The surface that this nanobody covers, on an ArsR-type helix-turn-helix protein from an unclassified Chloroflexota bacterium, is made of two helices, a pair of short strands, their acidic connecting loops and part of a long C-terminal tail. All structures and binding effects described here are computed, and none has been measured.

Target sequence: MNGYRWLAKRMKALGHPVRLEIVEVLATEGESCVCHLEARLGLRQANISQHLSRLREAGLVTDRREGLNVYYSLADEHVPSLLAEGRRGMPRGMAPARRRTKGACPCPRCAHEARKARVTPLRIASQDGMH

Starting nanobody: QVQLQESGGGLVQPGGSLTLSCAASGYPFGYYASGWFRQAPGKENEGVAAINGNGGRTTYADSVKGRFTISRDNAKDTVYLRMNSLKPEDTAIYYCASGFVGFREDMKPKYWGQGTQVTVSS

Structure prediction before any mutation:
Amino acid sequence: MNGYRWLAKRMKALGHPVRLEIVEVLATEGESCVCHLEARLGLRQANISQHLSRLREAGLVTDRREGLNVYYSLADEHVPSLLAEGRRGMPRGMAPARRRTKGACPCPRCAHEARKARVTPLRIASQDGMH
Amino acid sequence: QVQLQESGGGLVQPGGSLTLSCAASGYPFGYYASGWFRQAPGKENEGVAAINGNGGRTTYADSVKGRFTISRDNAKDTVYLRMNSLKPEDTAIYYCASGFVGFREDMKPKYWGQGTQVTVSS
Repeated sequence: MNGYRWLAKRMKALGHPVRLEIVEVLATEGESCVCHLEARLGLRQANISQHLSRLREAGLVTDRREGLNVYYSLADEHVPSLLAEGRRGMPRGMAPARRRTKGACPCPRCAHEARKARVTPLRIASQDGMH
Repeated sequence: QVQLQESGGGLVQPGGSLTLSCAASGYPFGYYASGWFRQAPGKENEGVAAINGNGGRTTYADSVKGRFTISRDNAKDTVYLRMNSLKPEDTAIYYCASGFVGFREDMKPKYWGQGTQVTVSS
């Protein structure tokens, strides 16, 4: 796959309002399950899953399975900067993407953490001598 | 380019308080998680606290829970660490780190500050 095919695939996958919102939530809120995304976006889980599949096929998100749950995260830490740059061209006064309020997220991770009081420990990734 | 500049370190007595600040520039700060790490002499770096891009999630090392509070102000591109009830064991160089997404177990901060010294001594 040449570089333009790779890039075009990623740009095409980002060319949808819902997928842009998903990417923004994953960037700002971190790893999320489908039910968390449903709560944040106010869309049905089937719709969210379909968009996540397209993002995954383009290499923009990755998933991991934990028991019966699937958690999604960004696959590339450069994607949030791309989104931010695209936003710089927004006309003045254009409303941001509307967020639906669905109440507190009932995602299994939040319930699991509350029950266990478990927190993912911070880790130091030793790299290039701290520079 | 990308810069993380820590400030607020210093010498303080046991039981005292300090607030560290980290001013970020050169990247879209509000899209990325940020955190604080520390390294005491002769010890490995340890994570102290982290906060996600919108400030909705925080996490803390067990050794600092209830004493330290991480927060952020995305209008100022700044992340803070409020440290109360300081102990001699908190003596370390504190590093601001940022440019990572999520709170996965193997987080790899993309950007690091130069560090600020915190010394807790009588």

Numbering runs sequentially along each chain, without an antibody scheme. At the start, binder P28, Y31 and Y32 in CDR1 lie along the target helix bearing P80 and A84. CDR2 meets target T28 and E29, CDR3 reaches target S73 and L74, and the framework touches the tail. Each round makes replacements in the parent, the best design so far.

Round 1 changes N to T at position 52, N to D at position 54 and E to N at position 105. The modelled interaction gets much stronger, and the variant becomes the parent. In CDR2, T52 still touches target E29, while D54 keeps a backbone hydrogen bond to target T28 and settles against T28 and E29 despite the neighbouring negative charge. In CDR3, residue 105 leaves target R123, and other tail contacts disappear as the binder shifts. These contacts do not readily explain so large a gain.

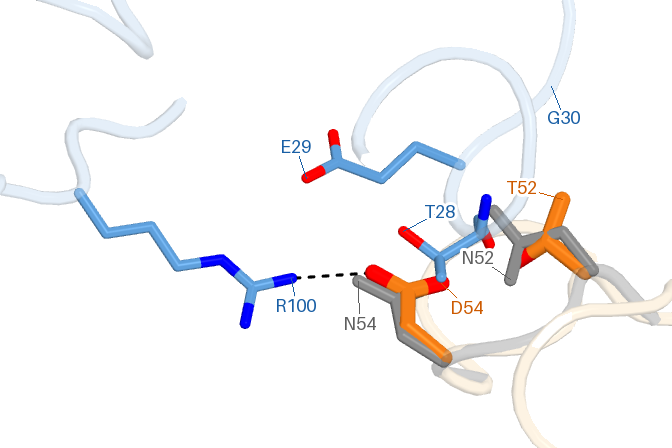
N to D at position 54 and N to T at position 52 near target T28 and E29, with old side chains gray, new ones orange and target residues blue. These views use one predicted model apiece and draw its polar contacts as dashes; the text counts only contacts that most of the models share.

Round 2 changes R to M at position 104 and K to V at position 110, both in CDR3, for a large predicted loss. The parent's R104 grazes target E31 and R64, and its K110 rests against target E77. The variant cannot be placed reliably on the target. Removing positive charges near acidic residues is a possible cause.

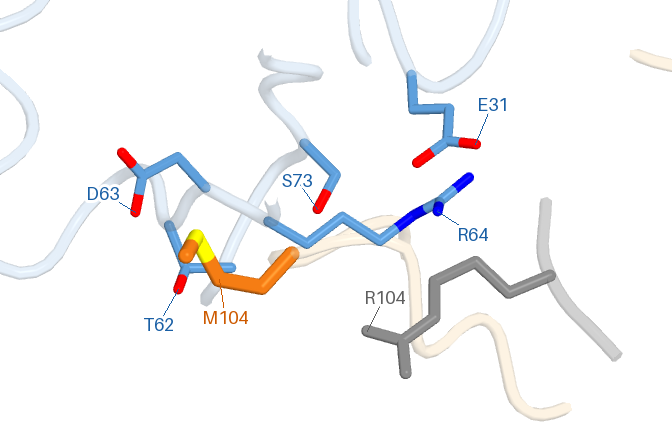
R to M at position 104, overlaid on the parent's pose near target E31 and R64.

With D to N at position 54 and R to E at position 57, round 3 gives lower predicted affinity. Binder N54 still touches target T28 and E29 but loses the backbone hydrogen bond. Binder R57 bonds to the backbone of target E29 and E31, whereas E57, in a shifted pose, lies near the like charge of target E113. A carboxylate cannot donate hydrogen bonds as arginine does, which may contribute.

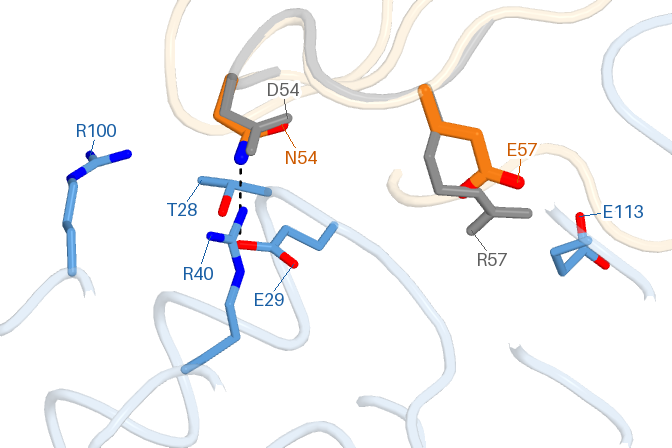
R to E at position 57 and D to N at position 54, with target T28, E29 and E113.

Round 4 changes Y to R at position 31, Y to L at position 32 and T to L at position 52. The variant is far less likely to bind, by the model, and has no dependable pose. Both parent tyrosines cover target P80, with Y31 hydrogen bonding to target R87 and Y32 to target E77 and S81. Arginine would bring like charge toward R87, and leucine lacks the hydroxyl of either binder Y32 or T52, which adjoins target E29.

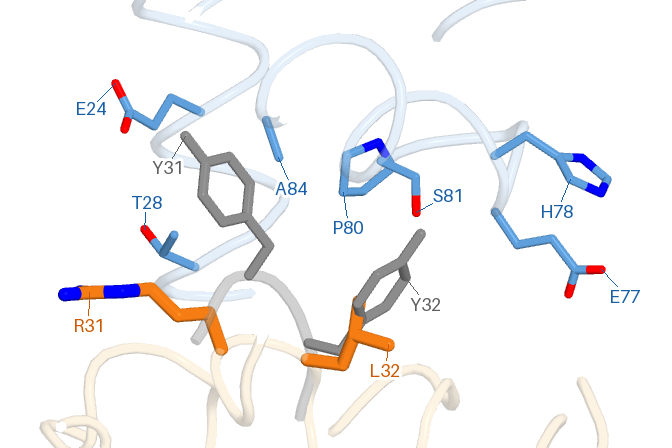
Y to R at position 31 and Y to L at position 32, overlaid on the parent's pose near target P80 and S81.

In round 5, D to T at position 106 and K to R at position 110 bring a predicted gain, and both are kept. Binder D106 has no lasting partner, but T106 meets target A125. Binder residue 110 trades contact with target E77 for a hydrogen bond to H78. The pose shifts, bringing binder F37, T59 and K65 onto the tail, so broader coverage there may be the benefit.

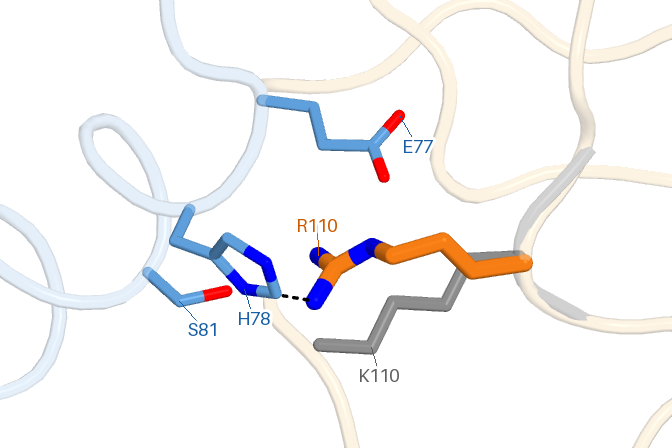
K to R at position 110, with target E77, H78 and S81.

Round 6 combines T to E at position 52, R to K at position 57 and R to H at position 110, and is predicted to be strongly deleterious. No clear binding geometry emerges. Binder E52 would put an acid beside target E29, and the shorter H110 may not reproduce arginine's hydrogen bond to target H78. Binder R57 has only glancing contacts in this parent.

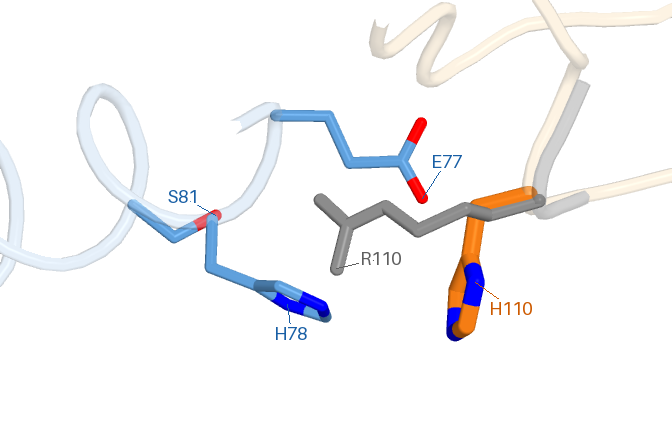
R to H at position 110, overlaid on the parent's pose near target E77 and H78.

Round 7 changes Y to L at position 31 and G to L at position 99. Predicted affinity is higher, and this variant becomes the parent. Binder L31 gives up tyrosine's hydrogen bonds to target E24 and R87 but keeps the nonpolar contact with P80 and A84. In CDR3, L99 has no steady partner, yet the pose shifts and its neighbour F100 comes to lie against target L74, D76 and E77. L99 may therefore act indirectly, by shaping the loop.

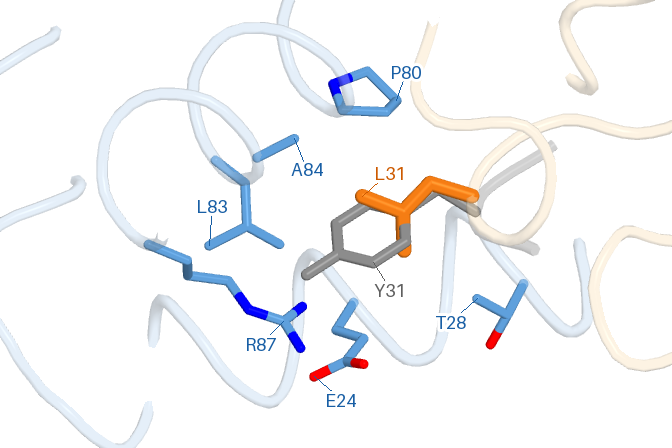
Y to L at position 31, with target E24, P80, A84 and R87.

Round 8, A to G at position 50 and F to Y at position 103, is predicted to be neutral, so the parent stays. Without its methyl group, CDR2 residue 50 nearly loses target I124. In CDR3, Y103 still lies against target T62 and R64 but lacks the backbone hydrogen bond to S73. New bonds from binder R57 and N105 to target T120 may compensate.

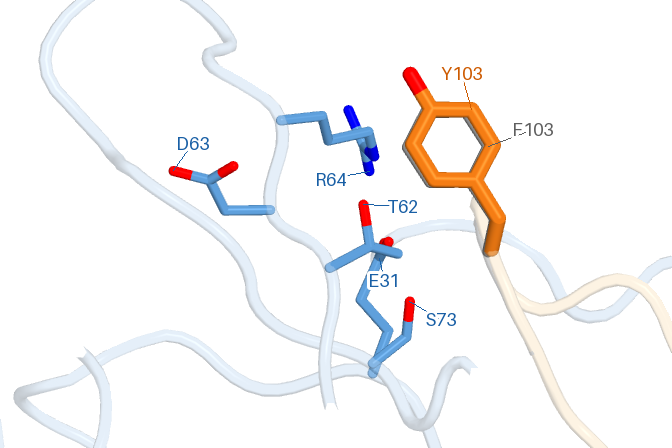
F to Y at position 103, with target T62, R64 and S73.

In round 9, P to D at position 28 and G to R at position 56 leave predicted affinity about the same, and neither is kept. Binder D28 retains target A84 and adds a salt bridge to R87. Binder residue 56 exchanges a hydrogen bond to target R118 for one to K102, but approaches the positive R40. The salt bridge from binder K108 to target E77 is lost, so gains and losses plausibly cancel.

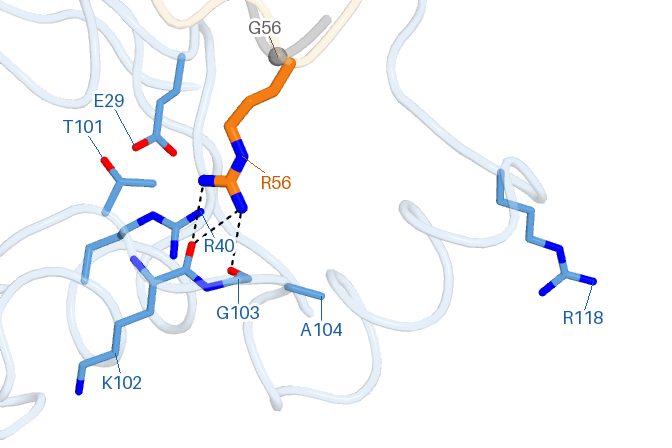
G to R at position 56, with target R40, K102 and R118.

Round 10 changes G to E at position 56, T to N at position 59 and F to Y at position 100. The modelled interaction gets much weaker, with no trustworthy placement. In the parent, G56 and T59 hold the target's tail at R118 and L122, and F100 covers target L74, D76 and E77. Larger side chains might disturb the tail, or the added hydroxyl might fit poorly, but the effects cannot be separated.

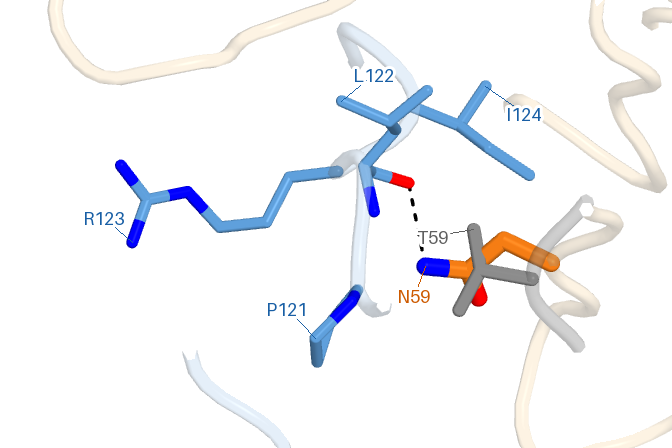
T to N at position 59, with target P121, L122 and R123.

Round 11 makes L to I at position 31 and T to P at position 106, a large predicted loss that leaves the pose uncertain. The parent's L31 touches target P80 and A84, and its T106 touches target A125. Proline restricts the backbone between binder N105 and M107, which both hydrogen bond to the tail's main chain, and may spoil that pairing. Isoleucine's different branching could add to the cost.

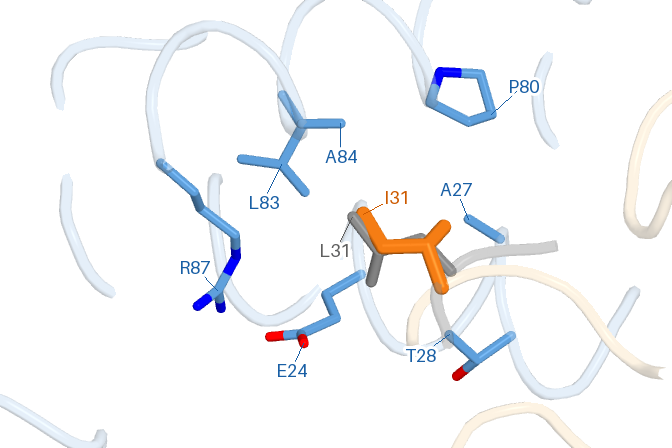
L to I at position 31, with target P80, L83 and A84.

After G to K at position 53 and N to F at position 105 in round 12, predicted affinity is far lower and no convincing complex forms. Binder G53 pairs backbone to backbone with target T28, where a long side chain may not fit. Binder N105 now bonds to the backbone of target E31 and R123, and phenylalanine would put a bulky ring in place of its polar amide.

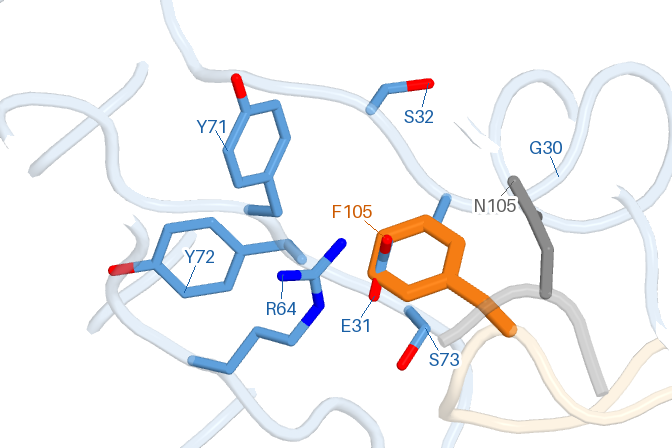
N to F at position 105, overlaid on the parent's pose near target G30 and E31.

Round 13 changes G to L at position 30, D to Y at position 54 and G to S at position 102. By the model, this variant is much less likely to bind. Binder Y54 preserves the contacts with target T28 and E29 and adds R99, while binder residues 30 and 102 stay marginal. Elsewhere, bonds from binder Y32, F103 and K108 to target S81, S73 and E77 are lost. The glycines may permit loop shapes that larger residues disfavor.

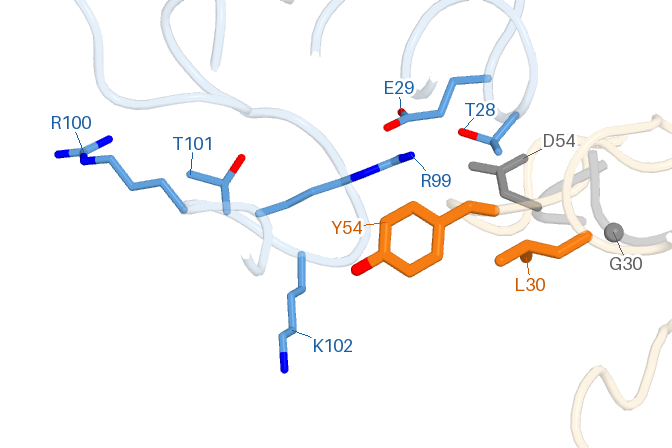
D to Y at position 54 and G to L at position 30, with target T28, E29 and R99.

In round 14, L to V at position 31 and T to K at position 52 are predicted to be strongly deleterious. Binder V31 loses target P80 and A84 and only brushes E24 and T28, suggesting that valine is too short for this patch. Binder K52, like threonine before it, makes scant contact and forms no salt bridge with target E29.

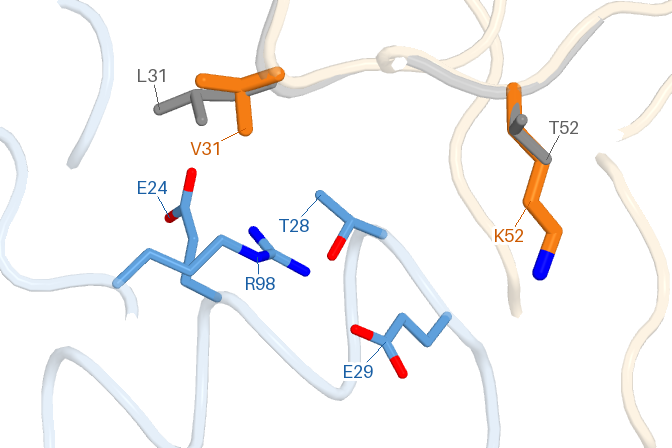
L to V at position 31 and T to K at position 52, with target E24, T28 and E29.

Round 15 changes L to Y at position 31 and R to G at position 104. The modelled interaction is essentially unchanged, and the parent stays. Binder Y31 covers target P80 and A84 and regains its hydrogen bonds to E24 and R87. Binder G104 keeps the backbone bond to target E31 while shedding both contact and like-charge proximity with target R64. The arginine side chain appears dispensable, unless tyrosine offsets its loss.

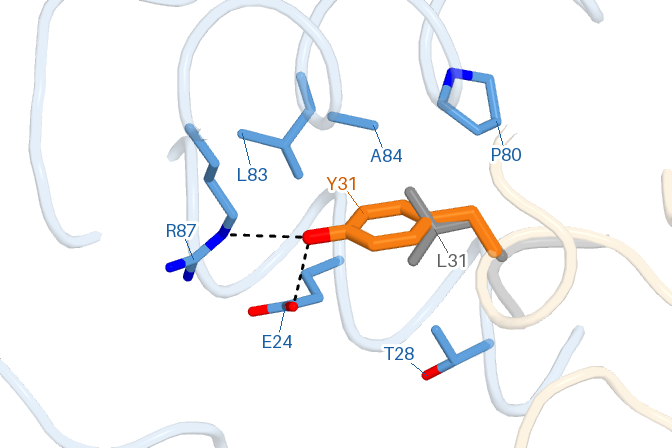
L to Y at position 31, with target E24, P80, A84 and R87.

Round 16, N to H at position 105 and R to K at position 110, gives a predicted loss. Binder H105 retains asparagine's hydrogen bonds to target E31 and R123, and binder residue 110 is peripheral before and after. The bond from binder F103 to target S73 disappears, but it also does so in neutral variants, so the contacts leave this result unexplained.

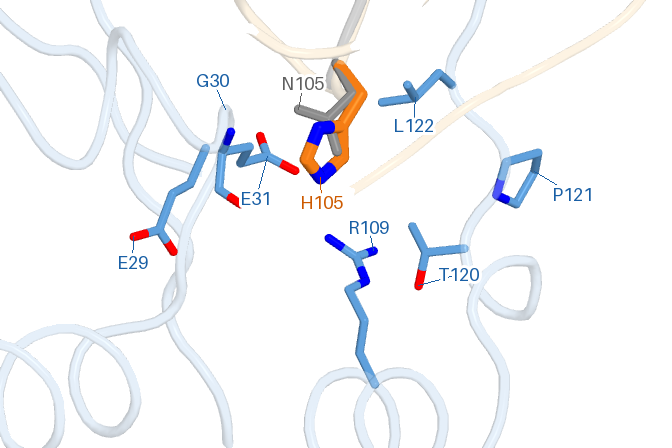
N to H at position 105, with target G30, E31 and L122.

Round 17 pairs L to I at position 31 with R to K at position 110, and the modelled interaction gets weaker. Binder residue 31 moves from target P80 and A84 to T28 and L83, and binder Y32 loses its bond to target E77. Binder K110 remains at the margin. Branching near the backbone may suit position 31 poorly, although lysine features in the previous loss too.

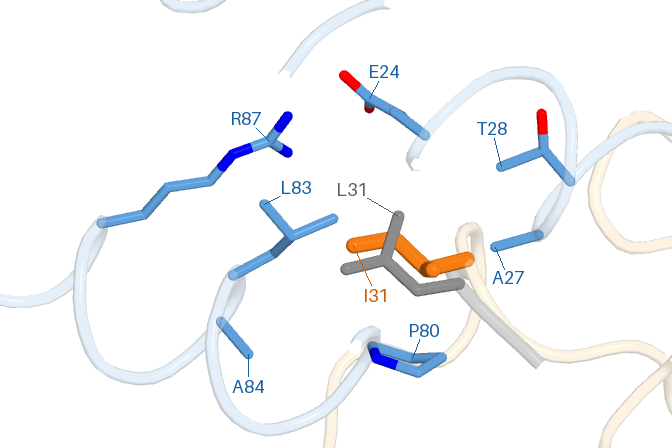
L to I at position 31, with target T28, P80, L83 and A84.

In round 18, F to L at position 103 and R to W at position 104 are predicted to be neutral and are not kept. Binder L103 preserves contact with target T62 and R64 and the backbone bond to S73. Binder W104 still bonds through its backbone to target E31 and leans on R64. Reliance on main-chain atoms may explain this tolerance.

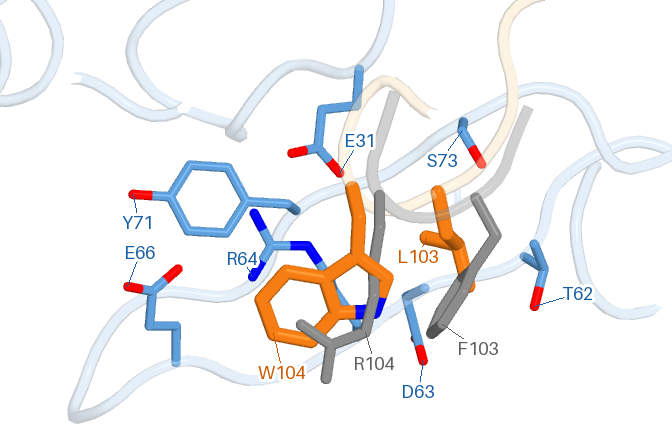
F to L at position 103 and R to W at position 104, with target E31, T62, R64 and S73.

The best design overall comes from round 7. It carries L31, T52, D54, L99, N105, T106 and R110, and its predicted affinity is far higher than that of the starting nanobody.

Final nanobody: QVQLQESGGGLVQPGGSLTLSCAASGYPFGLYASGWFRQAPGKENEGVAAITGDGGRTTYADSVKGRFTISRDNAKDTVYLRMNSLKPEDTAIYYCASLFVGFRNTMKPRYWGQGTQVTVSS

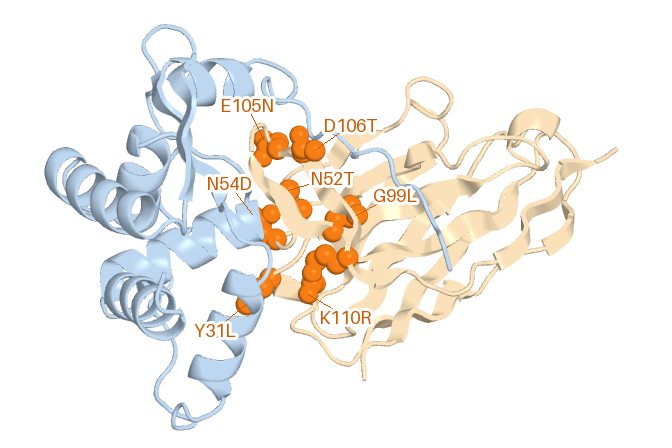
The final complex, with the target pale blue, the binder pale orange and side chains that differ from the start as orange spheres.

Against this target, the predictions favor leucine or tyrosine at binder position 31, covering target P80 and A84, beside a Y32 that hydrogen bonds to target E77 and S81. In CDR2 they favor a compact T52, with G53 and D54 presenting their backbone to target T28, and T59 holding target L122. In CDR3, F100 covers target L74, a hydrophobic or aromatic residue at 103 meets the target's strands, and the stretch from N105 to M107 pairs with the tail. Binder position 104 accepts very different side chains where its backbone bond survives, while arginine appears preferable at 110.

The predictions disfavor variants with valine, isoleucine or arginine at binder position 31, larger residues at 52, rings at 105, proline at 106, or side chains added to glycines 30, 53 and 102. Because every round combines replacements, these warnings apply to combinations, and no single residue is proven responsible. Added hydrogen bonds or salt bridges do not ensure a predicted gain, and the favored designs are those that keep the helix, the strands and the tail engaged together.